Interviewer: What kind of surface does this nanobody cover?

Designer: A helical face of a histidine kinase from Flavobacteriaceae, possibly just one domain of the protein, where acidic side chains surround exposed leucines. The structures and outcomes here are model predictions, so experiments might show different effects on binding.

Interviewer: The target sequence is: MENNHTTLSRPRKIEKLHWHIQHWKSDLQFLEDEIIFVEQLLNSNIFESNKSGMSDKLEDYLTRLATFNDRKTKVRLLISKHENQLGTVMESTNDNVITDFHHRHDDLELEVLDCTDNFKSLKAEIFNFVSGILKNRKSNTD

The starting nanobody is: DVQLVESGGGLVQPGGSLRLSCAASESISNILQMAWYRQGPGEQRELVAVITKRGREVYADSVKGRFTISRDNAKNMVYLLMSNLRPEDTAVYYCNRNASYPWGQGTQVTVSS

Computed backbone of the complex, before any changes:
């Protein structure tokens, strides 16, 4: 009895790696779009009447977003380089080349996950900050 | 909105220095952060340095210890002093508030022997 799962061809294995790479690119594009939105929000005139310690927090968030955006760009570059190396793996008969690529793939997958999780945390912190400001503005209009 | 014009680029030898300038059309004293970015040949635009309204400076790892960002609110200027330049610093350099704002034409820096 033939087991097709245990005899997967190299094209199917490579297609799986390509699929992961495409999803990582999509995840980082979504992050980029969210960073742009959050930057626009933090620069909006909602905060113009808050000149005290709120200004310090606002500057901190904008700086952390800029630093994070730079990290995201570096991870995007790593994904692009990894995708370009996939062609070498497709043409190789050397098991060491294939094994090394899979190790880099696993390492990069963890890097992408850490990147997206760190942004989720920063976004949640910023959202809580903005929500607090909007709540206080409603209280002051009584 | 605030117009930002980059200048001061040029051809420089490895190990050399160059100061870039960013002239703003309006007061920058209340702008929460100003930044320099760069884009090398065939590469994505990347952050180089940030300076906040309160004067906090943040640098990309690749330029730490070699580049200094500063702002002069009285002149509506932001500067990037680049020292110990390397061929990999070759790029078009851009000044902006945040990546969500429109980009200017930039200024070309070429580091070549």

Numbering is sequential along each chain, with no antibody scheme. How do the two meet?

Designer: The binder's CDR1 lies on target Leu58 and Leu62, CDR2 faces Asp56, Glu59 and Asp60, and CDR3 reaches Ile36, Glu39 and Asn43. Its framework rests against target Ala66, Asp70 and Thr73. Every mutation is in the binder, and each candidate is compared with the parent sequence, the best design so far.

Interviewer: Take L32M/N98M. Binder Leu32 in CDR1 sits against target Leu58, Glu59 and Leu62, while Asn98 in CDR3 touches Glu39 and hydrogen-bonds to Asn43. What happens?

Designer: It ranks about level, so the parent sequence stays. Both methionines keep the same target neighbours, though the bond to Asn43 goes. One flexible hydrophobic side chain can apparently stand in for another at position 32.

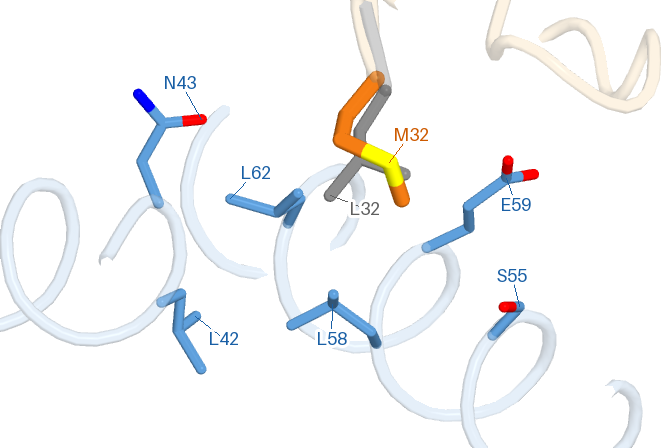
L32M beside target Leu58, Glu59 and Leu62, with the old side chain gray, the new one orange and target residues blue. Dashes in these pictures mark polar contacts in a single prediction; the text goes by what most predictions agree on, which may be fewer bonds.

Interviewer: What about Q33L/K53R? Binder Gln33 contacts target Leu62 and bonds to the Thr63 backbone, and Lys53 in CDR2 only grazes Glu59.

Designer: The pair is predicted to boost binding and becomes the parent sequence. Leu33 lies against target Leu62 and Thr63, while Arg53 forms a salt bridge with Glu59 and a hydrogen bond to Ser55. Added hydrophobic contact and arginine's broad charged tip could each contribute.

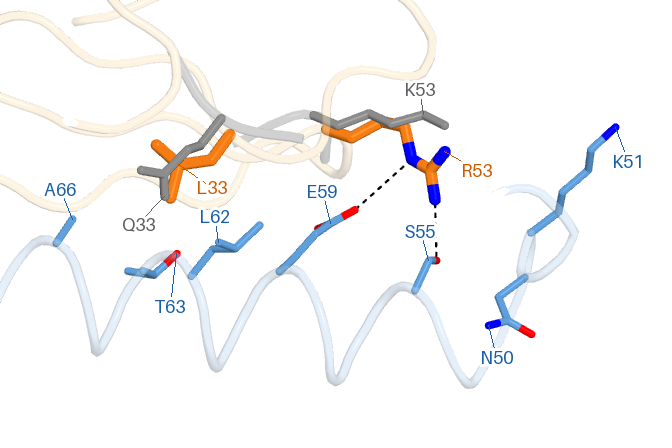
Q33L/K53R with target Ser55, Glu59, Leu62 and Thr63.

Interviewer: In T52Y/R97H, binder Thr52 starts out nestled against target Glu59, hydrogen-bonded to it, and Arg97 in CDR3 brushes Asn43. How does it fare?

Designer: It ranks far lower, with no reliable bound arrangement. Tyrosine may be too bulky for threonine's place, but the histidine could also matter.

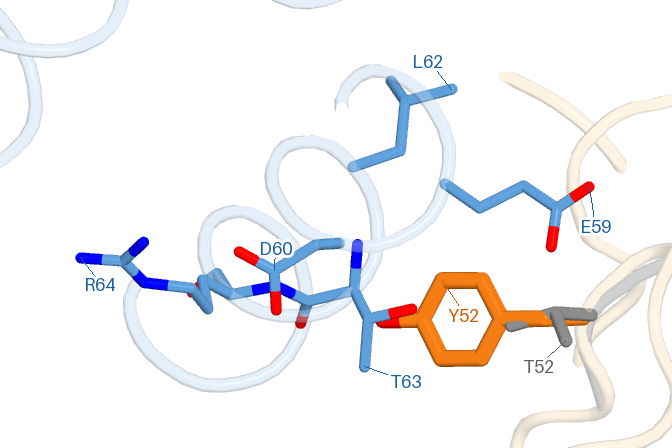
T52Y laid onto the parent sequence's pose, near target Glu59, Leu62 and Thr63.

Interviewer: And L32R/S100R? Binder Leu32 covers the target's leucines, while Ser100 touches Ile36 and bonds to Glu39 through both backbone and side chain.

Designer: Predicted binding is essentially unchanged, and the parent sequence stands. Arg32 still lies on target Leu58 and Leu62, adding a salt bridge to Glu48 and bonds to the backbones of Asn43, Ser44 and Phe47. Arg100 pairs with Glu39. These gains may just offset the loss of serine's contacts.

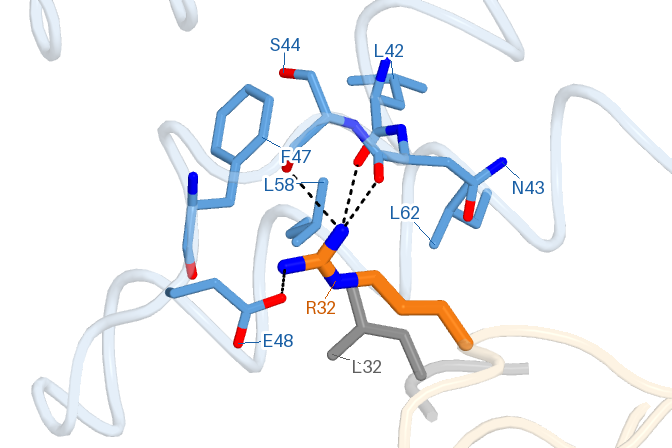
L32R among target Asn43, Phe47, Glu48, Leu58 and Leu62.

Interviewer: L33Q/S100T/Y101R changes binder Leu33 on target Leu62 and Thr63, Ser100 on Glu39, and Tyr101 against Asn43. What is the prediction?

Designer: Much weaker binding, with no dependable placement on the target. Gln33 is compatible with the starting complex, so I suspect the CDR3 mutations, without being able to separate them.

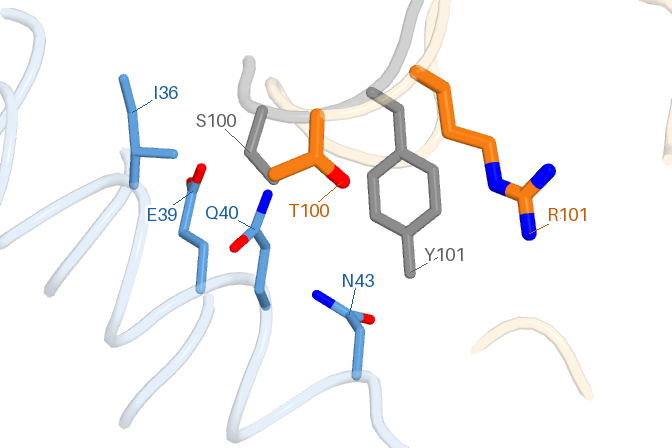
S100T/Y101R near target Ile36, Glu39, Gln40 and Asn43.

Interviewer: Consider L32G/T52D/A99L. Binder Leu32 rests on the leucines, Thr52 bonds to target Glu59, and Ala99 just reaches Glu39 and Asn69.

Designer: That is predicted to diminish binding greatly. Gly32 leaves the target's leucines, and Asp52 puts a negative charge beside Glu59. Leu99 gains contact with Glu39 and Asn69, but lost hydrophobic cover and charge repulsion probably outweigh that.

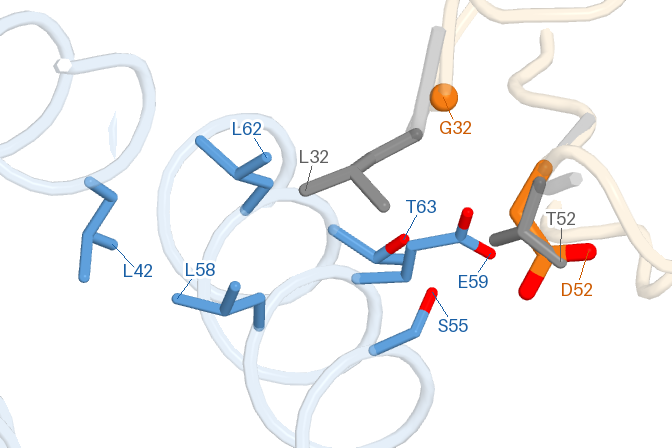
L32G/T52D with target Leu58, Glu59 and Leu62.

Interviewer: Where does L32Y/S100K/Y101E land? The outgoing residues touch the target's leucine patch, Ile36 and Glu39, and Asn43, respectively.

Designer: It ranks far lower, and no trustworthy pose emerges. The ring may fit the patch poorly, lysine gives up serine's hydroxyl, and glutamate approaches an acidic region. Any of these could be responsible.

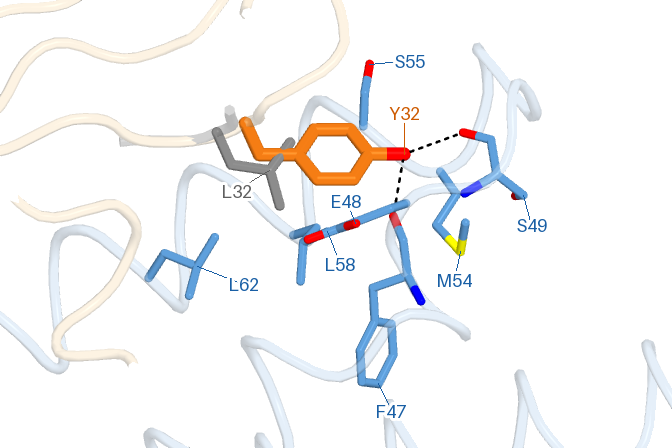
L32Y near target Phe47, Leu58 and Leu62.

Interviewer: How about L32I/A99N/S100K? Again binder Leu32 is on the leucines, Ala99 skims target Glu39 and Asn69, and Ser100 bonds to Glu39.

Designer: This candidate is predicted to bind far worse. Ile32 keeps leucine's partners and Asn99 stays marginal, but Lys100 has no lasting contact, and binder Asn98 loses its bond to target Asn43. A loosened CDR3 seems likely. Positive charge alone doesn't secure a place beside Glu39.

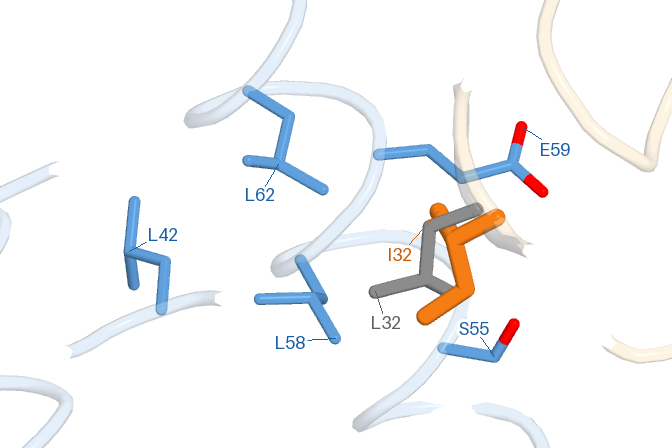
L32I against target Leu58, Glu59 and Leu62.

Interviewer: S100P/Y101M replaces the binder's serine bonded to target Glu39 and its tyrosine lying on Asn43. With what result?

Designer: It is predicted to bind more weakly. Pro100 touches target Ile36, Glu39 and Gln40, but has neither a hydroxyl nor a backbone NH to donate a hydrogen bond. Met101 finds no stable partner. Both losses plausibly count.

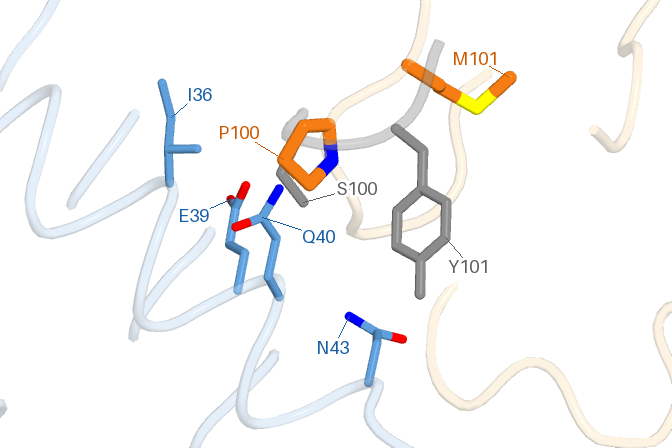
S100P/Y101M with target Ile36, Glu39, Gln40 and Asn43.

Interviewer: What of T52Y/S100M, where binder Thr52 bonds to target Glu59 and Ser100 to Glu39?

Designer: Its rank is far lower, and the complex has no convincing geometry. Two small hydroxyl-bearing residues give way to large ones, which may disturb both glutamate contacts at once.

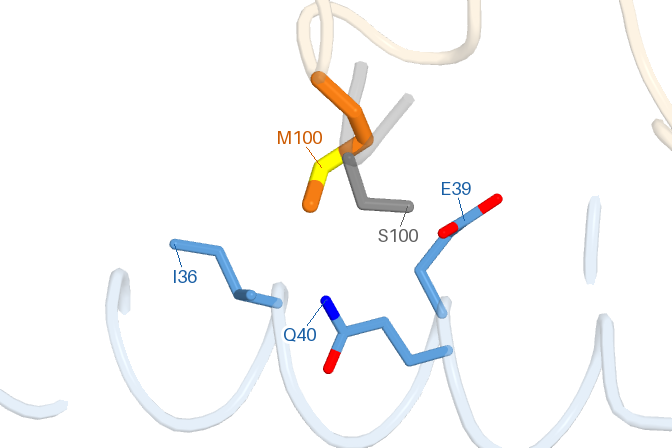
S100M near target Ile36, Glu39 and Gln40.

Interviewer: Now R54K/R97K/Y101F. Binder Arg54 lies along target Asp56 and Glu59, salt-bridged to Asp56. Arg97 grazes Asn43, and Tyr101 leans on it.

Designer: Together they are predicted to diminish binding. Lys54 keeps the salt bridge but loses the close packing, while Lys97 and Phe101 make no consistent contact. Binder Ser100 also loses its backbone bond to target Glu39. Preserving charge or an aromatic ring apparently doesn't preserve fit.

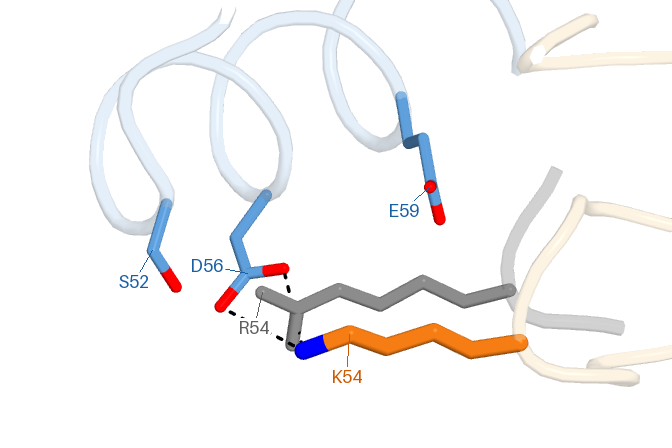
R54K beside target Asp56 and Glu59.

Interviewer: And T52Y/A99N, changing binder Thr52 on target Glu59 and Ala99 at the edge of Glu39 and Asn69?

Designer: It is predicted to bind much worse, with no credible pose. That has now accompanied Tyr52 alongside three different mutations, which suggests crowding at position 52, although tyrosine is never tested alone.

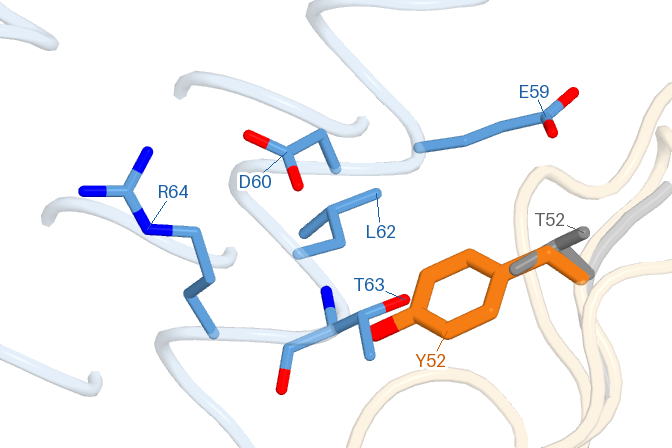
T52Y overlaid on the parent sequence's pose, with target Glu59, Asp60 and Thr63.

Interviewer: In N30E/N98G, binder Asn30 in CDR1 has no regular target partner, while Asn98 touches Glu39 and bonds to Asn43. How does that compare?

Designer: It ranks higher and takes over as the parent sequence. Glu30 stays off the interface and Gly98 hardly reaches the target, but binder Ala99 gains a backbone hydrogen bond to target Glu39. Glycine may let the loop settle differently, though Glu30 could contribute indirectly.

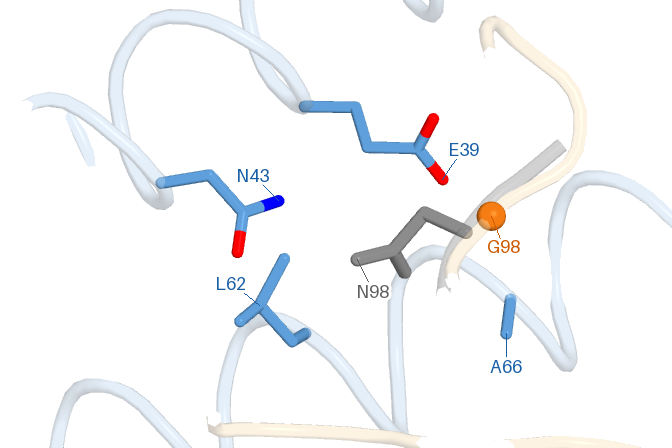
N98G near target Glu39 and Asn43.

Interviewer: Then M34I/V58T/A99V. Binder Met34 makes no persistent contact, Val58 in CDR2 rests on target Thr63, and Ala99 has that backbone bond.

Designer: This one is predicted to bind more tightly, and all three mutations enter the parent sequence. Val99 keeps the bond to target Glu39 and adds contact with Asn69. Ile34 remains away from the target, and Thr58 only skims Thr63. Valine filling a little space is the visible explanation, but its effect isn't isolated.

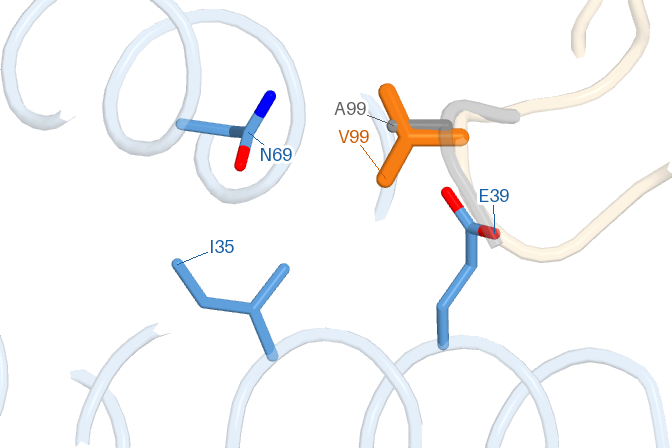
A99V with target Ile35, Glu39 and Asn69.

Interviewer: What does L33H/S100I/Y101R do? Binder Leu33 lies on target Leu62 and Thr63, Ser100 now bonds to Gln40 as well as Glu39, and Tyr101 brushes those two and Asn43.

Designer: It ranks far lower, without a well-defined pose. Histidine may suit the leucine patch less well, and isoleucine cannot reproduce serine's side-chain bonds. Arginine's share is unclear.

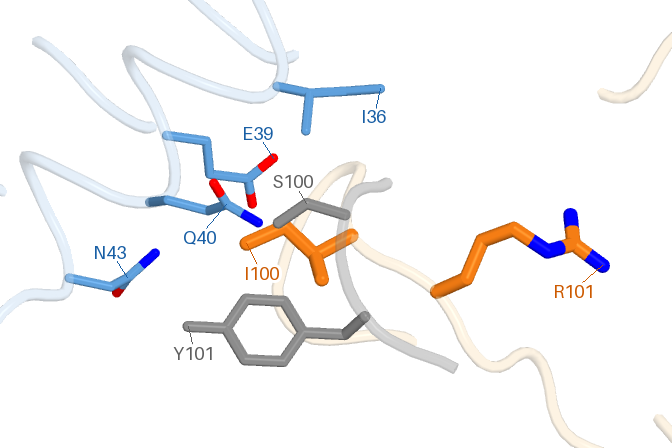
S100I/Y101R near target Glu39, Gln40 and Asn43.

Interviewer: Take R56Y/Y101L. Binder Arg56 in CDR2 forms a salt bridge with target Asp60, and Tyr101 has only those light contacts.

Designer: Binding is predicted to be weaker. Neither new residue holds on to the target, and binder Ser100 loses touch with Gln40. The missing salt bridge is a likely cost, and tyrosine may also help position its serine neighbour.

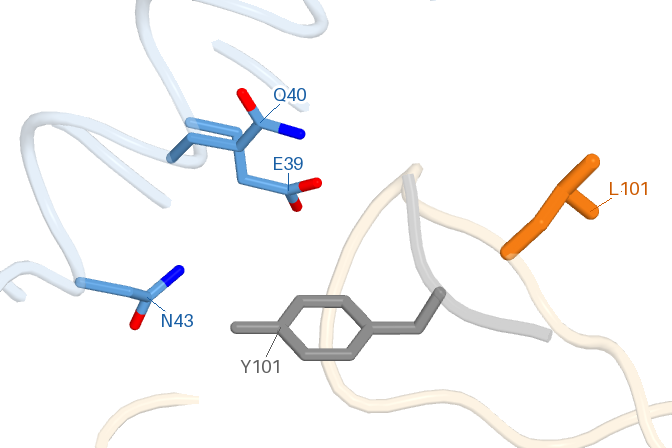
Y101L near target Glu39, Gln40 and Asn43.

Interviewer: How about L33W/R54K/S100N? Binder Leu33 sits on target Leu62 and Thr63, Arg54 grips Asp56 and Glu59, and Ser100 bonds to Glu39 and Gln40.

Designer: It is predicted to bind far more weakly, and the binder shifts. Trp33 bonds to target Glu39 and touches Ala66, Lys54 keeps Glu59 but loses Asp56, and Asn100 bonds to Glu32. Binder Leu32 leaves target Leu58. Tryptophan's bulk may push the loops out of register.

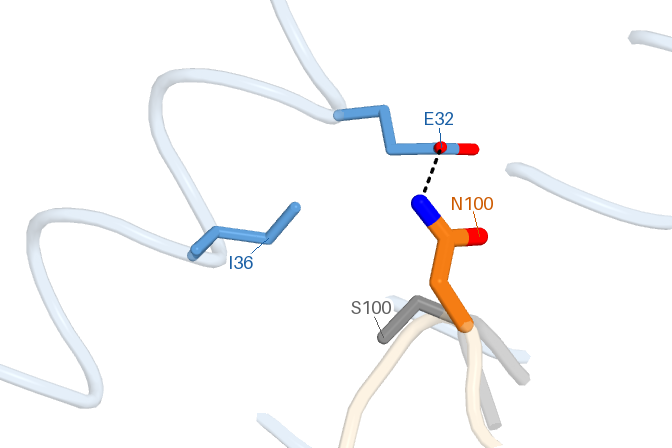
S100N with target Glu32 and Ile36, the old binder laid onto the new pose.

Interviewer: And G98A/V99A? Binder Gly98 scarcely meets target Glu39, while Val99 bonds to it through the backbone and touches Asn69.

Designer: It ranks lower. Ala98 makes contact with Glu39, but Ala99 lacks the backbone bond and hardly reaches Asn69, and Ser100 loses its bond to Gln40. Alanine at 99 can make that backbone bond when glycine precedes it, so the added methyl at 98 may be displacing the loop.

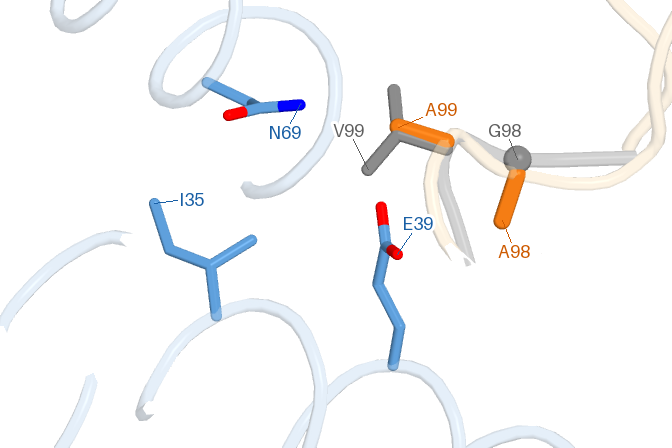
G98A/V99A with target Ile35, Glu39 and Asn69.

Interviewer: Which design comes out best overall?

Designer: The one carrying N30E/Q33L/M34I/K53R/V58T/N98G/A99V. It ranks far higher than the start, and its interface is predicted with confidence.

Its sequence is: DVQLVESGGGLVQPGGSLRLSCAASESISEILLIAWYRQGPGEQRELVAVITRRGRETYADSVKGRFTISRDNAKNMVYLLMSNLRPEDTAVYYCNRGVSYPWGQGTQVTVSS

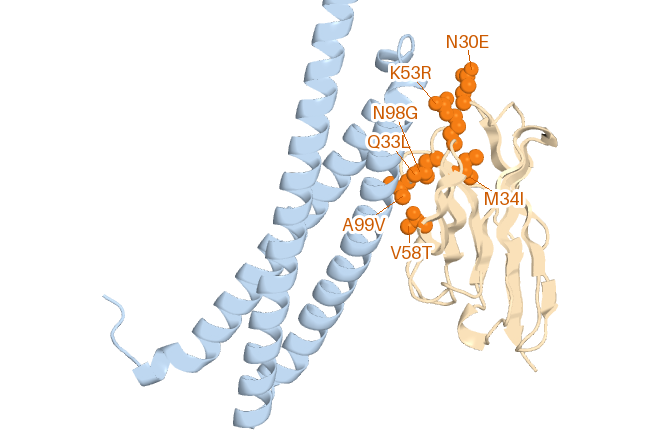
The final complex, with the target pale blue, the binder pale orange and side chains that differ from the start as orange spheres.

Interviewer: So what does this target want from a binder?

Designer: The predictions favor medium-sized hydrophobic side chains at binder positions 32 and 33, over target Leu58 and Leu62, though the long arginine can also serve at 32. In CDR2 they favor a small, neutral Thr52 bonding to target Glu59, with arginines at 53, 54 and 56 meeting Glu59, Asp56 and Asp60. In CDR3 they favor a compact Gly98, Val99 and Ser100, offering hydrogen bonds to target Glu39 and Gln40, with Tyr101 retained. Framework Gln44 and Leu47 complete the interface on target Thr73, Ala66 and Asp70.

They disfavor bulk or negative charge at binder position 52, glycine at 32, rings at 33, and most replacements for Ser100. Because the mutations always come in groups, these preferences are inferred from patterns across candidates.